The target is a WGR domain-containing protein known from a marine sediment metagenome, and the sequence used here may be only one domain of it. WGR domains are named after a conserved tryptophan-glycine-arginine motif.

Target sequence: MTRLVVCRASETDTGNHYHREGEKRFYVTIIRDTRVGFLLGPYSNHQEAVDHVEHGRKLATGADFWADFDSFGTVSLPAEVSKRTVFGS

The binder is an antibody Fv, a heavy-chain and a light-chain variable domain, each numbered sequentially from its first residue.

Starting design: VH: EVQLVQSGPEVKKPGASIKVSCRASGYTFTRYYITWVRQAPGQGLEWMGWINPDDGDTNSAQKFQGRVTMTTDTSTSTAYMEVRSLRSDDTAVYYCARGKKKLGFFTDIEYWGQGTLVTVSS VL: DIVMTQSPLSLPVTLGQPASISCRSSRGPPHPRRPDRLNWFQQRPGQSPRRLIHNVSTRDSGVPDRFSGSGSRTDFTLKISRVEAEDVGVYYCMQILDDRATFGQGTKVEIK

Predicted structure:
Amino acid sequence: MTRLVVCRASETDTGNHYHREGEKRFYVTIIRDTRVGFLLGPYSNHQEAVDHVEHGRKLATGADFWADFDSFGTVSLPAEVSKRTVFGS
Amino acid sequence: EVQLVQSGPEVKKPGASIKVSCRASGYTFTRYYITWVRQAPGQGLEWMGWINPDDGDTNSAQKFQGRVTMTTDTSTSTAYMEVRSLRSDDTAVYYCARGKKKLGFFTDIEYWGQGTLVTVSS
Amino acid sequence: DIVMTQSPLSLPVTLGQPASISCRSSRGPPHPRRPDRLNWFQQRPGQSPRRLIHNVSTRDSGVPDRFSGSGSRTDFTLKISRVEAEDVGVYYCMQILDDRATFGQGTKVEIK
């Protein structure tokens, strides 16, 4: 059974997620045990990353069957941090 | 064909540092980890750590944290491993090996270099 | 930390007879369905290690079918069905868990 975990800010939580445009970059992530892998991104806003989580999951399970047992979500990083991702944007 | 060619043997005194090189060919250097493993004379294999040439991320065995620095030069497809503050019990053959990654995670150790003998004696 | 324990550490074998090497890990994958990342390496005298088996039981290309691997989670076995002179050397298991590798102590196989 594929497990899908979406880490998102709710509408009530977006105030705690406040940031200036272009200040953060957002990524689709895979969480395997204690490690976080970066699958897709960067995206300029959180909702764009959220919208790609399922796509990232399908790409990951296609490349590694065992990814079916991992969790998937999003993360933000400061814009000056450049992170290469497994599948690009 | 995948090849990992290491620098030649060295003799060092206690307290010195050693930097071993590992030149990779026959594959896309940034798509794989480089793993370092050592073997003291007559002893078994001991994993030291890995480096991801794509982003410079490293992971080292606890025993070596603080003494070992791993780096790469992607323009020459070469990995480096430095051990500082050498002791006589650091005498070993040091191997580099290609580490497979899947979804960015370390999954296997594959092709090995020929090894570099480092002798630490006063 | 993880400890990989091999048994026996020394294995004298008559040519043409089977050999069996055990490898036990102090910790298995945290999720019961997660694959075991267990490899076996052969190191002939004076040479670099060579991978024989990956993912517990999959032989690498060019490895004779007299080598087989089995096991799961914390208990693994390498078997050589009929030992040949070229099989002399030290055999290591290795587990990858939490993005870190741990080798067993090695098993020295000799012809008696």

Where does the antibody sit? It covers strand residues I30, R32, R35 and G37, helix residues A60, A63, W66, A67 and F69, and loop residues D33, T34, D64, R84, V86 and F87 of the target. The site is mixed: greasy and aromatic patches lie among arginines and aspartates. In the starting model, heavy-chain L103 and F105 cover nonpolar surface, heavy-chain D54 pairs with target R84, light-chain D99 pairs with target R35, and light-chain R34 pairs with target D33 and D70.

Structures and outcomes alike are computed, not measured: each verdict on binding rests on how a structure prediction model scored the modelled interface. Each step is compared with the parent, the best design so far.

## Step 1: heavy-chain F105→L

F105 sits in CDR-H3, its ring against target I30, R32, R35 and G37. Does F105→L hurt the binder's predicted binding?

Yes, it is predicted to hurt binding, so the parent stays. L105 still meets R32 and R35 but no longer I30 or G37. The likely reason is that leucine is smaller and lacks the aromatic ring, so it covers less of the strand.

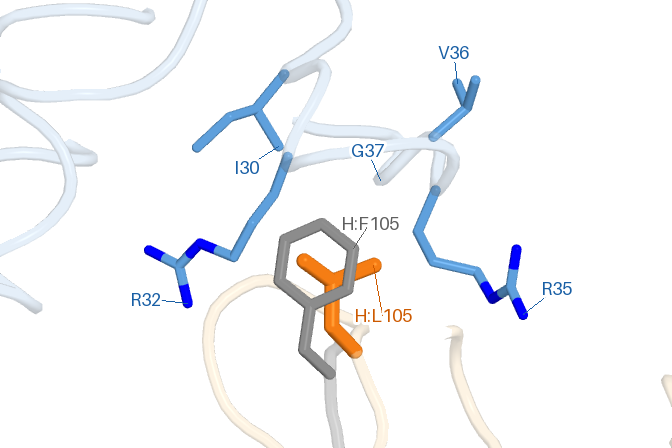
Close-up of heavy-chain F105→L, with target residues I30, R32, R35, V36 and G37 in blue, the old side chain in gray and the new one in orange. These views use one predicted model apiece and draw its polar contacts as dashes; only those that persist from model to model count as bonds in the text.

## Step 2: heavy-chain L103→F

L103, also in CDR-H3, rests against target A60, D64 and F87. How does L103→F look for binding?

Poor; predicted binding deteriorates, and the parent is kept. Yet F103 touches more of the target, adding I30, L39, A63 and V86, while light-chain P30 loses its contact with target D33. The longer contact list doesn't explain the result; perhaps the larger ring fits less comfortably.

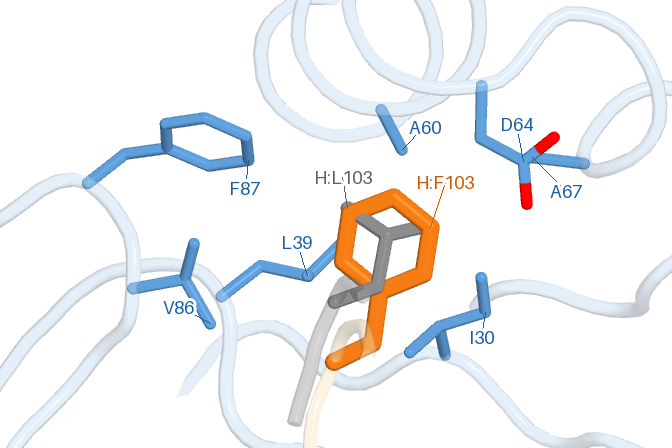
Close-up of heavy-chain L103→F, with target residues I30, L39, A60, D64, A67, V86 and F87.

## Step 3: heavy-chain L103→M

The same leucine, against A60, D64 and F87, now becomes another nonpolar residue of similar size. If L103→M were made, would predicted binding to the target suffer?

Yes, binding would be expected to suffer badly, and the parent remains. M103 meets the same three target residues, and heavy-chain D55 even gains a salt bridge with target K83. The contacts don't account for so large a drop.

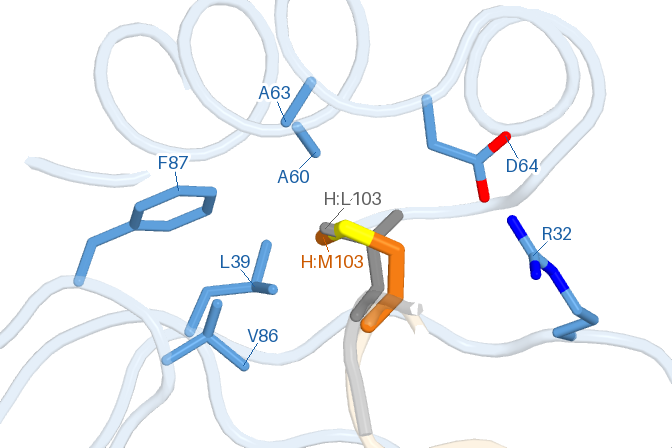
Close-up of heavy-chain L103→M, with target residues R32, L39, A60, A63, D64, V86 and F87.

## Step 4: heavy-chain L103→H

Here a polar ring replaces the leucine that lies against A60, D64 and F87. Does L103→H hurt the binder's predicted binding?

Yes, it hurts predicted binding severely, so the parent is unchanged. The model can't place the variant on the target with confidence, so no new contacts can be read. A plausible reason is that histidine is too polar for a spot lined by A60 and F87.

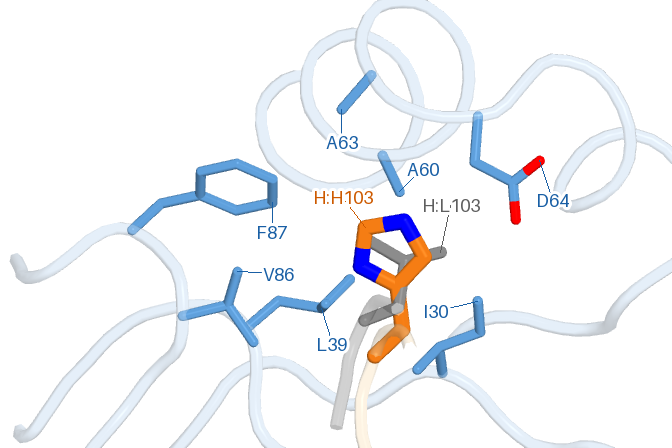
Close-up of heavy-chain L103→H, with target residues I30, L39, A60, A63, D64, V86 and F87.

## Step 5: light-chain D99→W

D99, in CDR-L3, lies against target R35 and forms a salt bridge with it. How does D99→W look for binding?

Unremarkable, with predicted binding about unchanged; the parent stays. W99 still covers R35, but without the salt bridge. Light-chain R34 shifts from R32 to W66 and F69, the backbone of light-chain P35 hydrogen-bonds to W66, and light-chain P30 leaves D33. Perhaps these gains offset the lost charge pair.

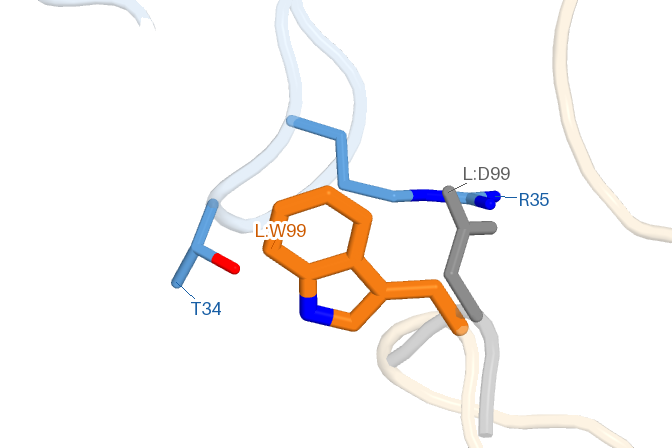
Close-up of light-chain D99→W, with target residues T34 and R35.

## Step 6: heavy-chain G104→D

G104 lies between L103 and F105 in CDR-H3 and only grazes target R35 and V86. If G104→D were made, would predicted binding to the target suffer?

Yes, binding would be expected to suffer greatly, and the parent is retained. The variant has no reliable predicted placement. Glycine has no side chain, so one inference is that this tight stretch of loop has no room for a larger, charged residue.

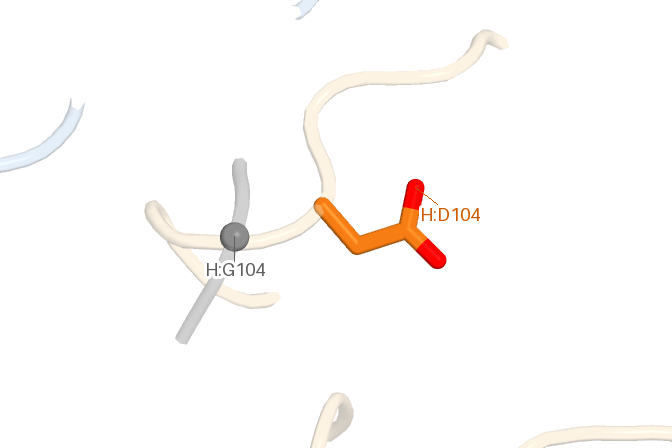
Close-up of heavy-chain G104→D, with no target residue close enough to be drawn.

## Step 7: heavy-chain F105→P

F105 again, with its ring on I30, R32, R35 and G37. Does F105→P hurt the binder's predicted binding?

Yes, it hurts predicted binding severely; the parent holds. Once more the model finds no trustworthy placement. Proline removes the aromatic ring and also stiffens the backbone, and either change could be to blame.

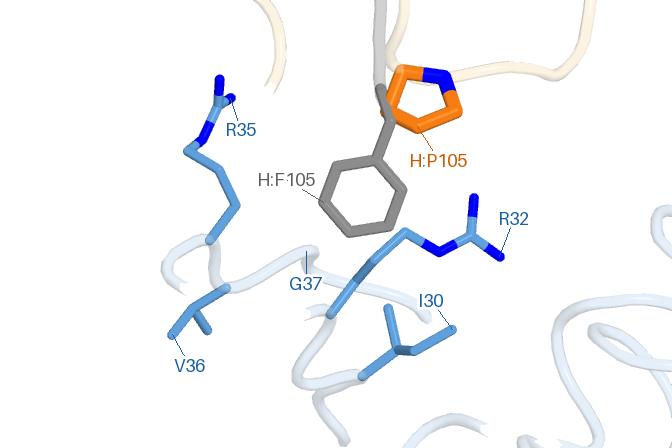
Close-up of heavy-chain F105→P, with the variant laid onto the earlier design's pose and target residues I30, R32, R35, V36 and G37.

## Step 8: light-chain D36→S

D36 is in CDR-L1, close to R34 and R37 in sequence, and makes no steady contact with the target. How does D36→S look for binding?

Promising: predicted binding improves, and D36→S joins the parent. S36 itself merely brushes target W66. Nearby, the R34 side chain now hydrogen-bonds to the backbone of F69 and lies against its ring, and the P35 backbone hydrogen-bonds to W66. Losing a negative charge may leave R34 freer to engage the target.

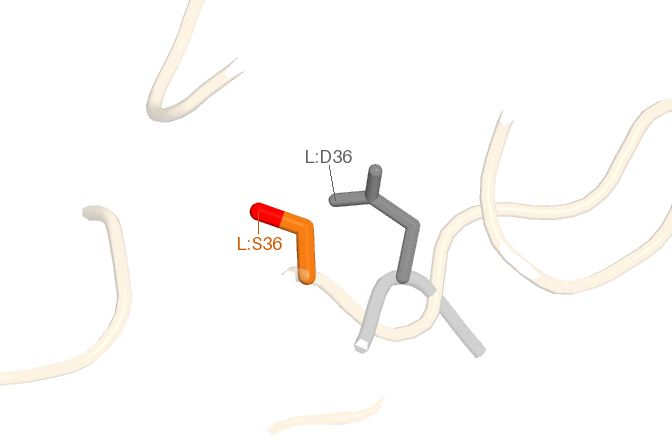
Close-up of light-chain D36→S, with no target residue close enough to be drawn.

## Step 9: heavy-chain K102→W

K102, in CDR-H3, lies against target D64. If K102→W were made, would predicted binding to the target suffer?

Yes, binding would be expected to suffer greatly, so the parent, with S36, stays. W102 reaches A63 as well as D64, and heavy-chain T30, W50 and D55 gain contacts with R84, R35 and K83. But light-chain R34 loses D33 and F69. Tryptophan also gives up the positive charge beside D64, which may matter.

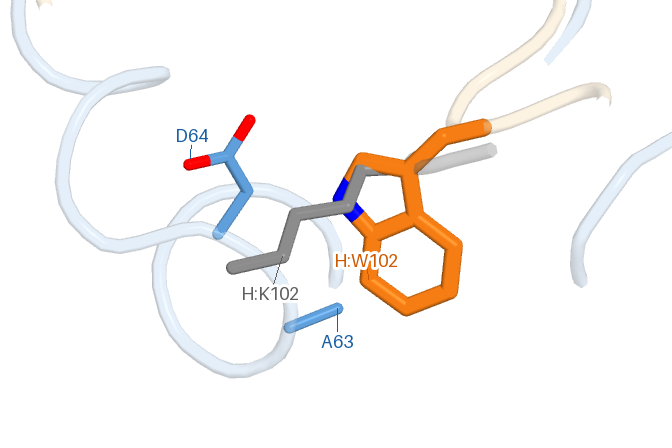
Close-up of heavy-chain K102→W, with target residues A63 and D64.

## Step 10: light-chain R100→L

R100, in CDR-L3, has no steady contact with the target. Does R100→L hurt the binder's predicted binding?

No, predicted binding is essentially unchanged, and the parent is kept. L100 makes no steady contact either; the one gain is heavy-chain D54 lying against R84. A residue away from the interface would be expected to have little direct effect.

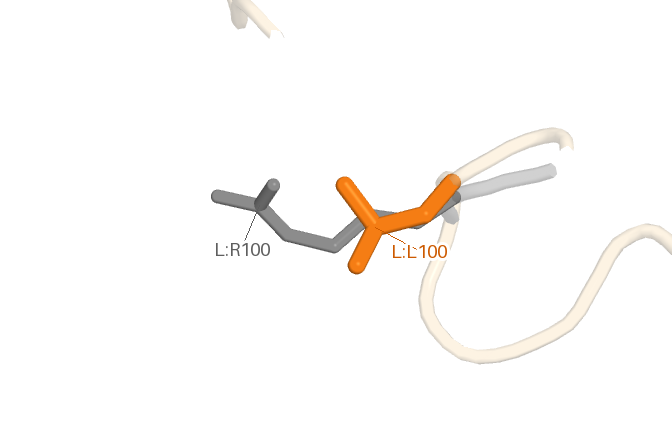
Close-up of light-chain R100→L, with no target residue close enough to be drawn.

## Step 11: light-chain H31→N

H31, in CDR-L1, only skims target F69 in the parent. How does H31→N look for binding?

Promising: predicted binding improves, and H31→N joins D36→S in the parent. The N31 side chain hydrogen-bonds to the backbone of F69. Light-chain L97 and the D98 backbone now engage D33, while R34 gives up its bonds to F69 and D70. Asparagine's small polar side chain probably suits the exposed backbone here.

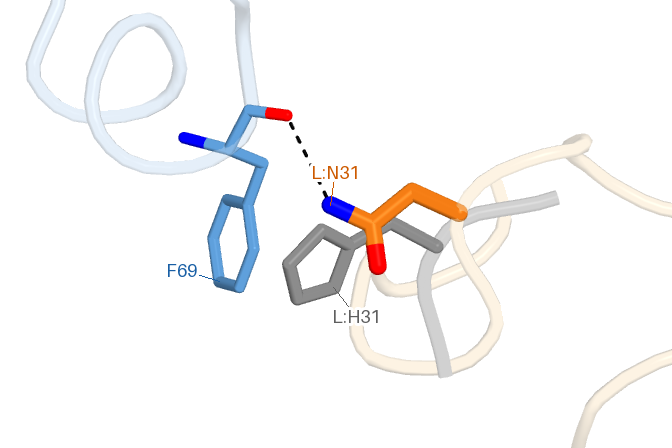
Close-up of light-chain H31→N, with target residue F69.

## Step 12: light-chain D98→N

D98, in CDR-L3, bonds to D33 through its backbone and to T34 through its side chain, though its charge sits near that of D33. If D98→N were made, would predicted binding to the target suffer?

Yes, binding would be expected to suffer, and the parent stays. N98 keeps only a hydrogen bond to T34. R34 and R37 gain polar contacts, but L97 leaves D33. Easing the charge repulsion apparently doesn't repay the lost contacts.

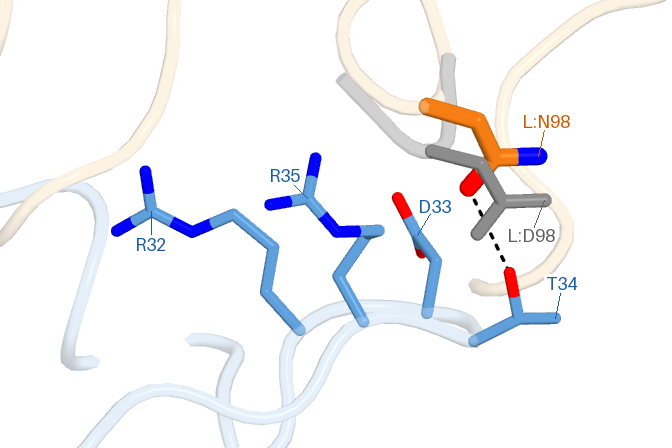
Close-up of light-chain D98→N, with target residues R32, D33, T34 and R35.

## Step 13: heavy-chain K102→D

K102 is again the residue beside target D64. Does K102→D hurt the binder's predicted binding?

Yes, it is predicted to hurt binding; the parent is unchanged. D102 still touches D64, but now two negative charges face each other, a likely reason for the loss. Light-chain L97 and D98 also lose contacts with D33 and T34.

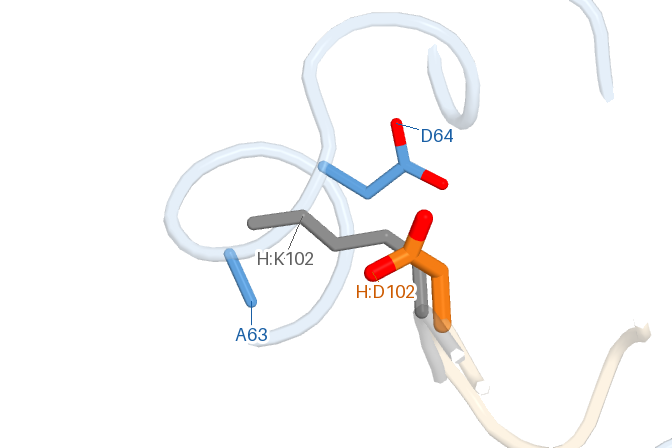
Close-up of heavy-chain K102→D, with target residues A63 and D64.

## Step 14: heavy-chain F105→L

The substitution from step 1 returns, now on a parent carrying S36 and N31; F105 still covers I30, R32, R35 and G37. How does F105→L look for binding?

Poor; predicted binding deteriorates sharply, and the parent remains. L105 again keeps R32 and R35 but loses I30 and G37, while K102 gains a hydrogen bond to the backbone of A63. The smaller, non-aromatic side chain again seems to cover too little.

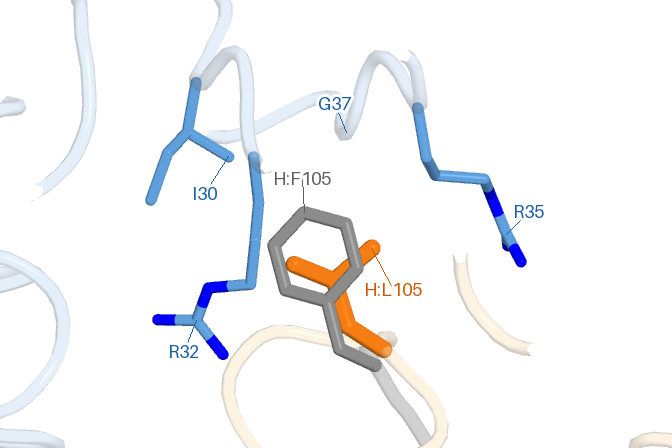
Close-up of heavy-chain F105→L on the later parent, with target residues I30, R32, R35 and G37.

## Step 15: light-chain P30→R

P30, in CDR-L1, rests against target D33. If P30→R were made, would predicted binding to the target suffer?

Yes, binding would be expected to suffer, so the parent stays. R30 actually gains hydrogen bonds with D33 through both backbone and side chain. Meanwhile R34 moves from W66 to R32, another positive charge, and the D98 backbone loses D33. The local gain may be outweighed by what its neighbours give up.

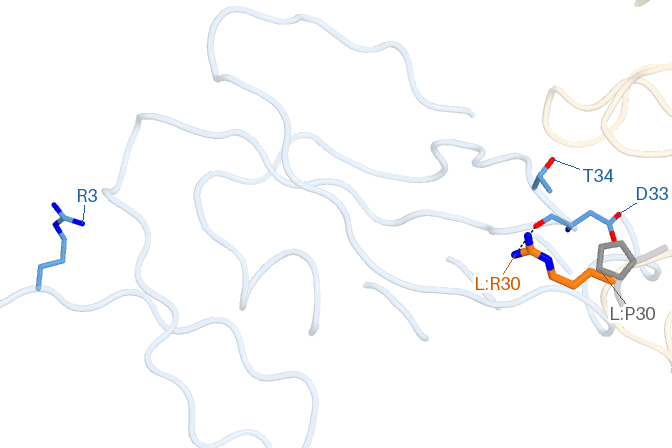
Close-up of light-chain P30→R, with target residues R3, D33 and T34.

## Step 16: heavy-chain F105→W

F105 faces a larger aromatic replacement over I30, R32, R35 and G37. Does F105→W hurt the binder's predicted binding?

Yes, it is predicted to hurt binding, and the parent is kept. W105 meets the same four residues, but light-chain L97 and D98 lose contacts with D33 and T34. The extra bulk may disturb the fit elsewhere.

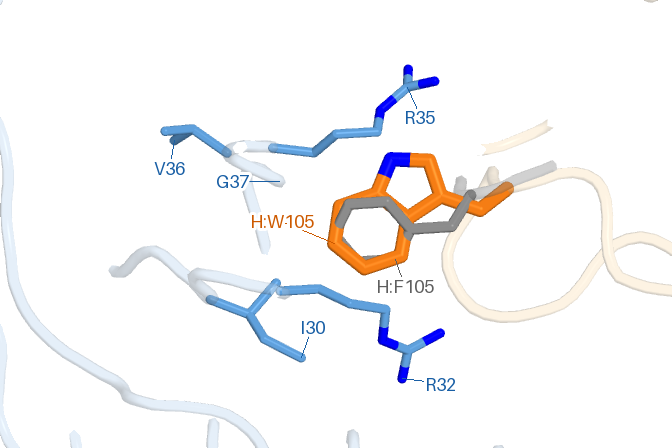
Close-up of heavy-chain F105→W, with target residues I30, R32, R35, V36 and G37.

## Which design comes out best?

The best is the parent carrying light-chain D36→S + H31→N, predicted to bind far better than the starting design.

Final design: VH: EVQLVQSGPEVKKPGASIKVSCRASGYTFTRYYITWVRQAPGQGLEWMGWINPDDGDTNSAQKFQGRVTMTTDTSTSTAYMEVRSLRSDDTAVYYCARGKKKLGFFTDIEYWGQGTLVTVSS VL: DIVMTQSPLSLPVTLGQPASISCRSSRGPPNPRRPSRLNWFQQRPGQSPRRLIHNVSTRDSGVPDRFSGSGSRTDFTLKISRVEAEDVGVYYCMQILDDRATFGQGTKVEIK

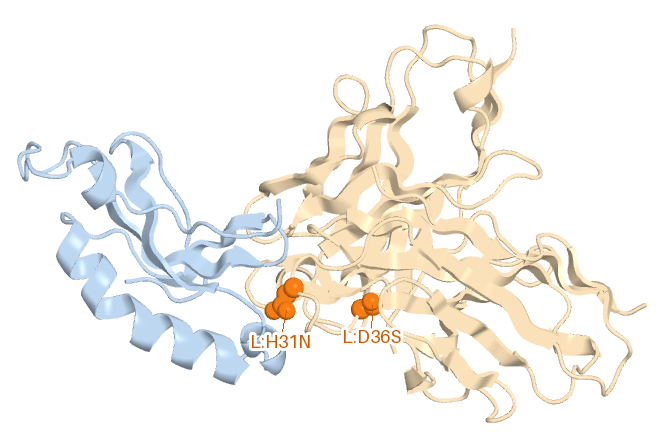
The whole final complex, target in pale blue and binder in pale orange, with the side chains that differ from the start as orange spheres.

## What does this target want from a binder?

The predictions favor a phenylalanine at heavy-chain 105, over I30, R32, R35 and G37: leucine, proline and tryptophan all score worse. They favor leucine at heavy-chain 103, against A60, D64 and F87, where even similar nonpolar residues lose ground for reasons the contacts don't show. Between them, G104 is best left without a side chain, on the evidence of one substitution. Beside D64, lysine at 102 outscores both tryptophan and aspartate, which fits a preference for positive charge.

On the light chain, a small polar residue at 31 suits the backbone of F69, and serine at 36 beats aspartate, perhaps by helping R34. Proline at 30 and aspartate at 98 are worth keeping near D33 and T34. D99 can become tryptophan at little predicted cost, despite its salt bridge with R35, and position 100 tolerates leucine. R34 bridges D33 and covers W66 and F69, but it is never substituted, so its importance is only inferred.

What should be avoided? Mainly trading away the central H3 residues, or judging a substitution by its own new contacts alone: several gain contacts locally and still score worse.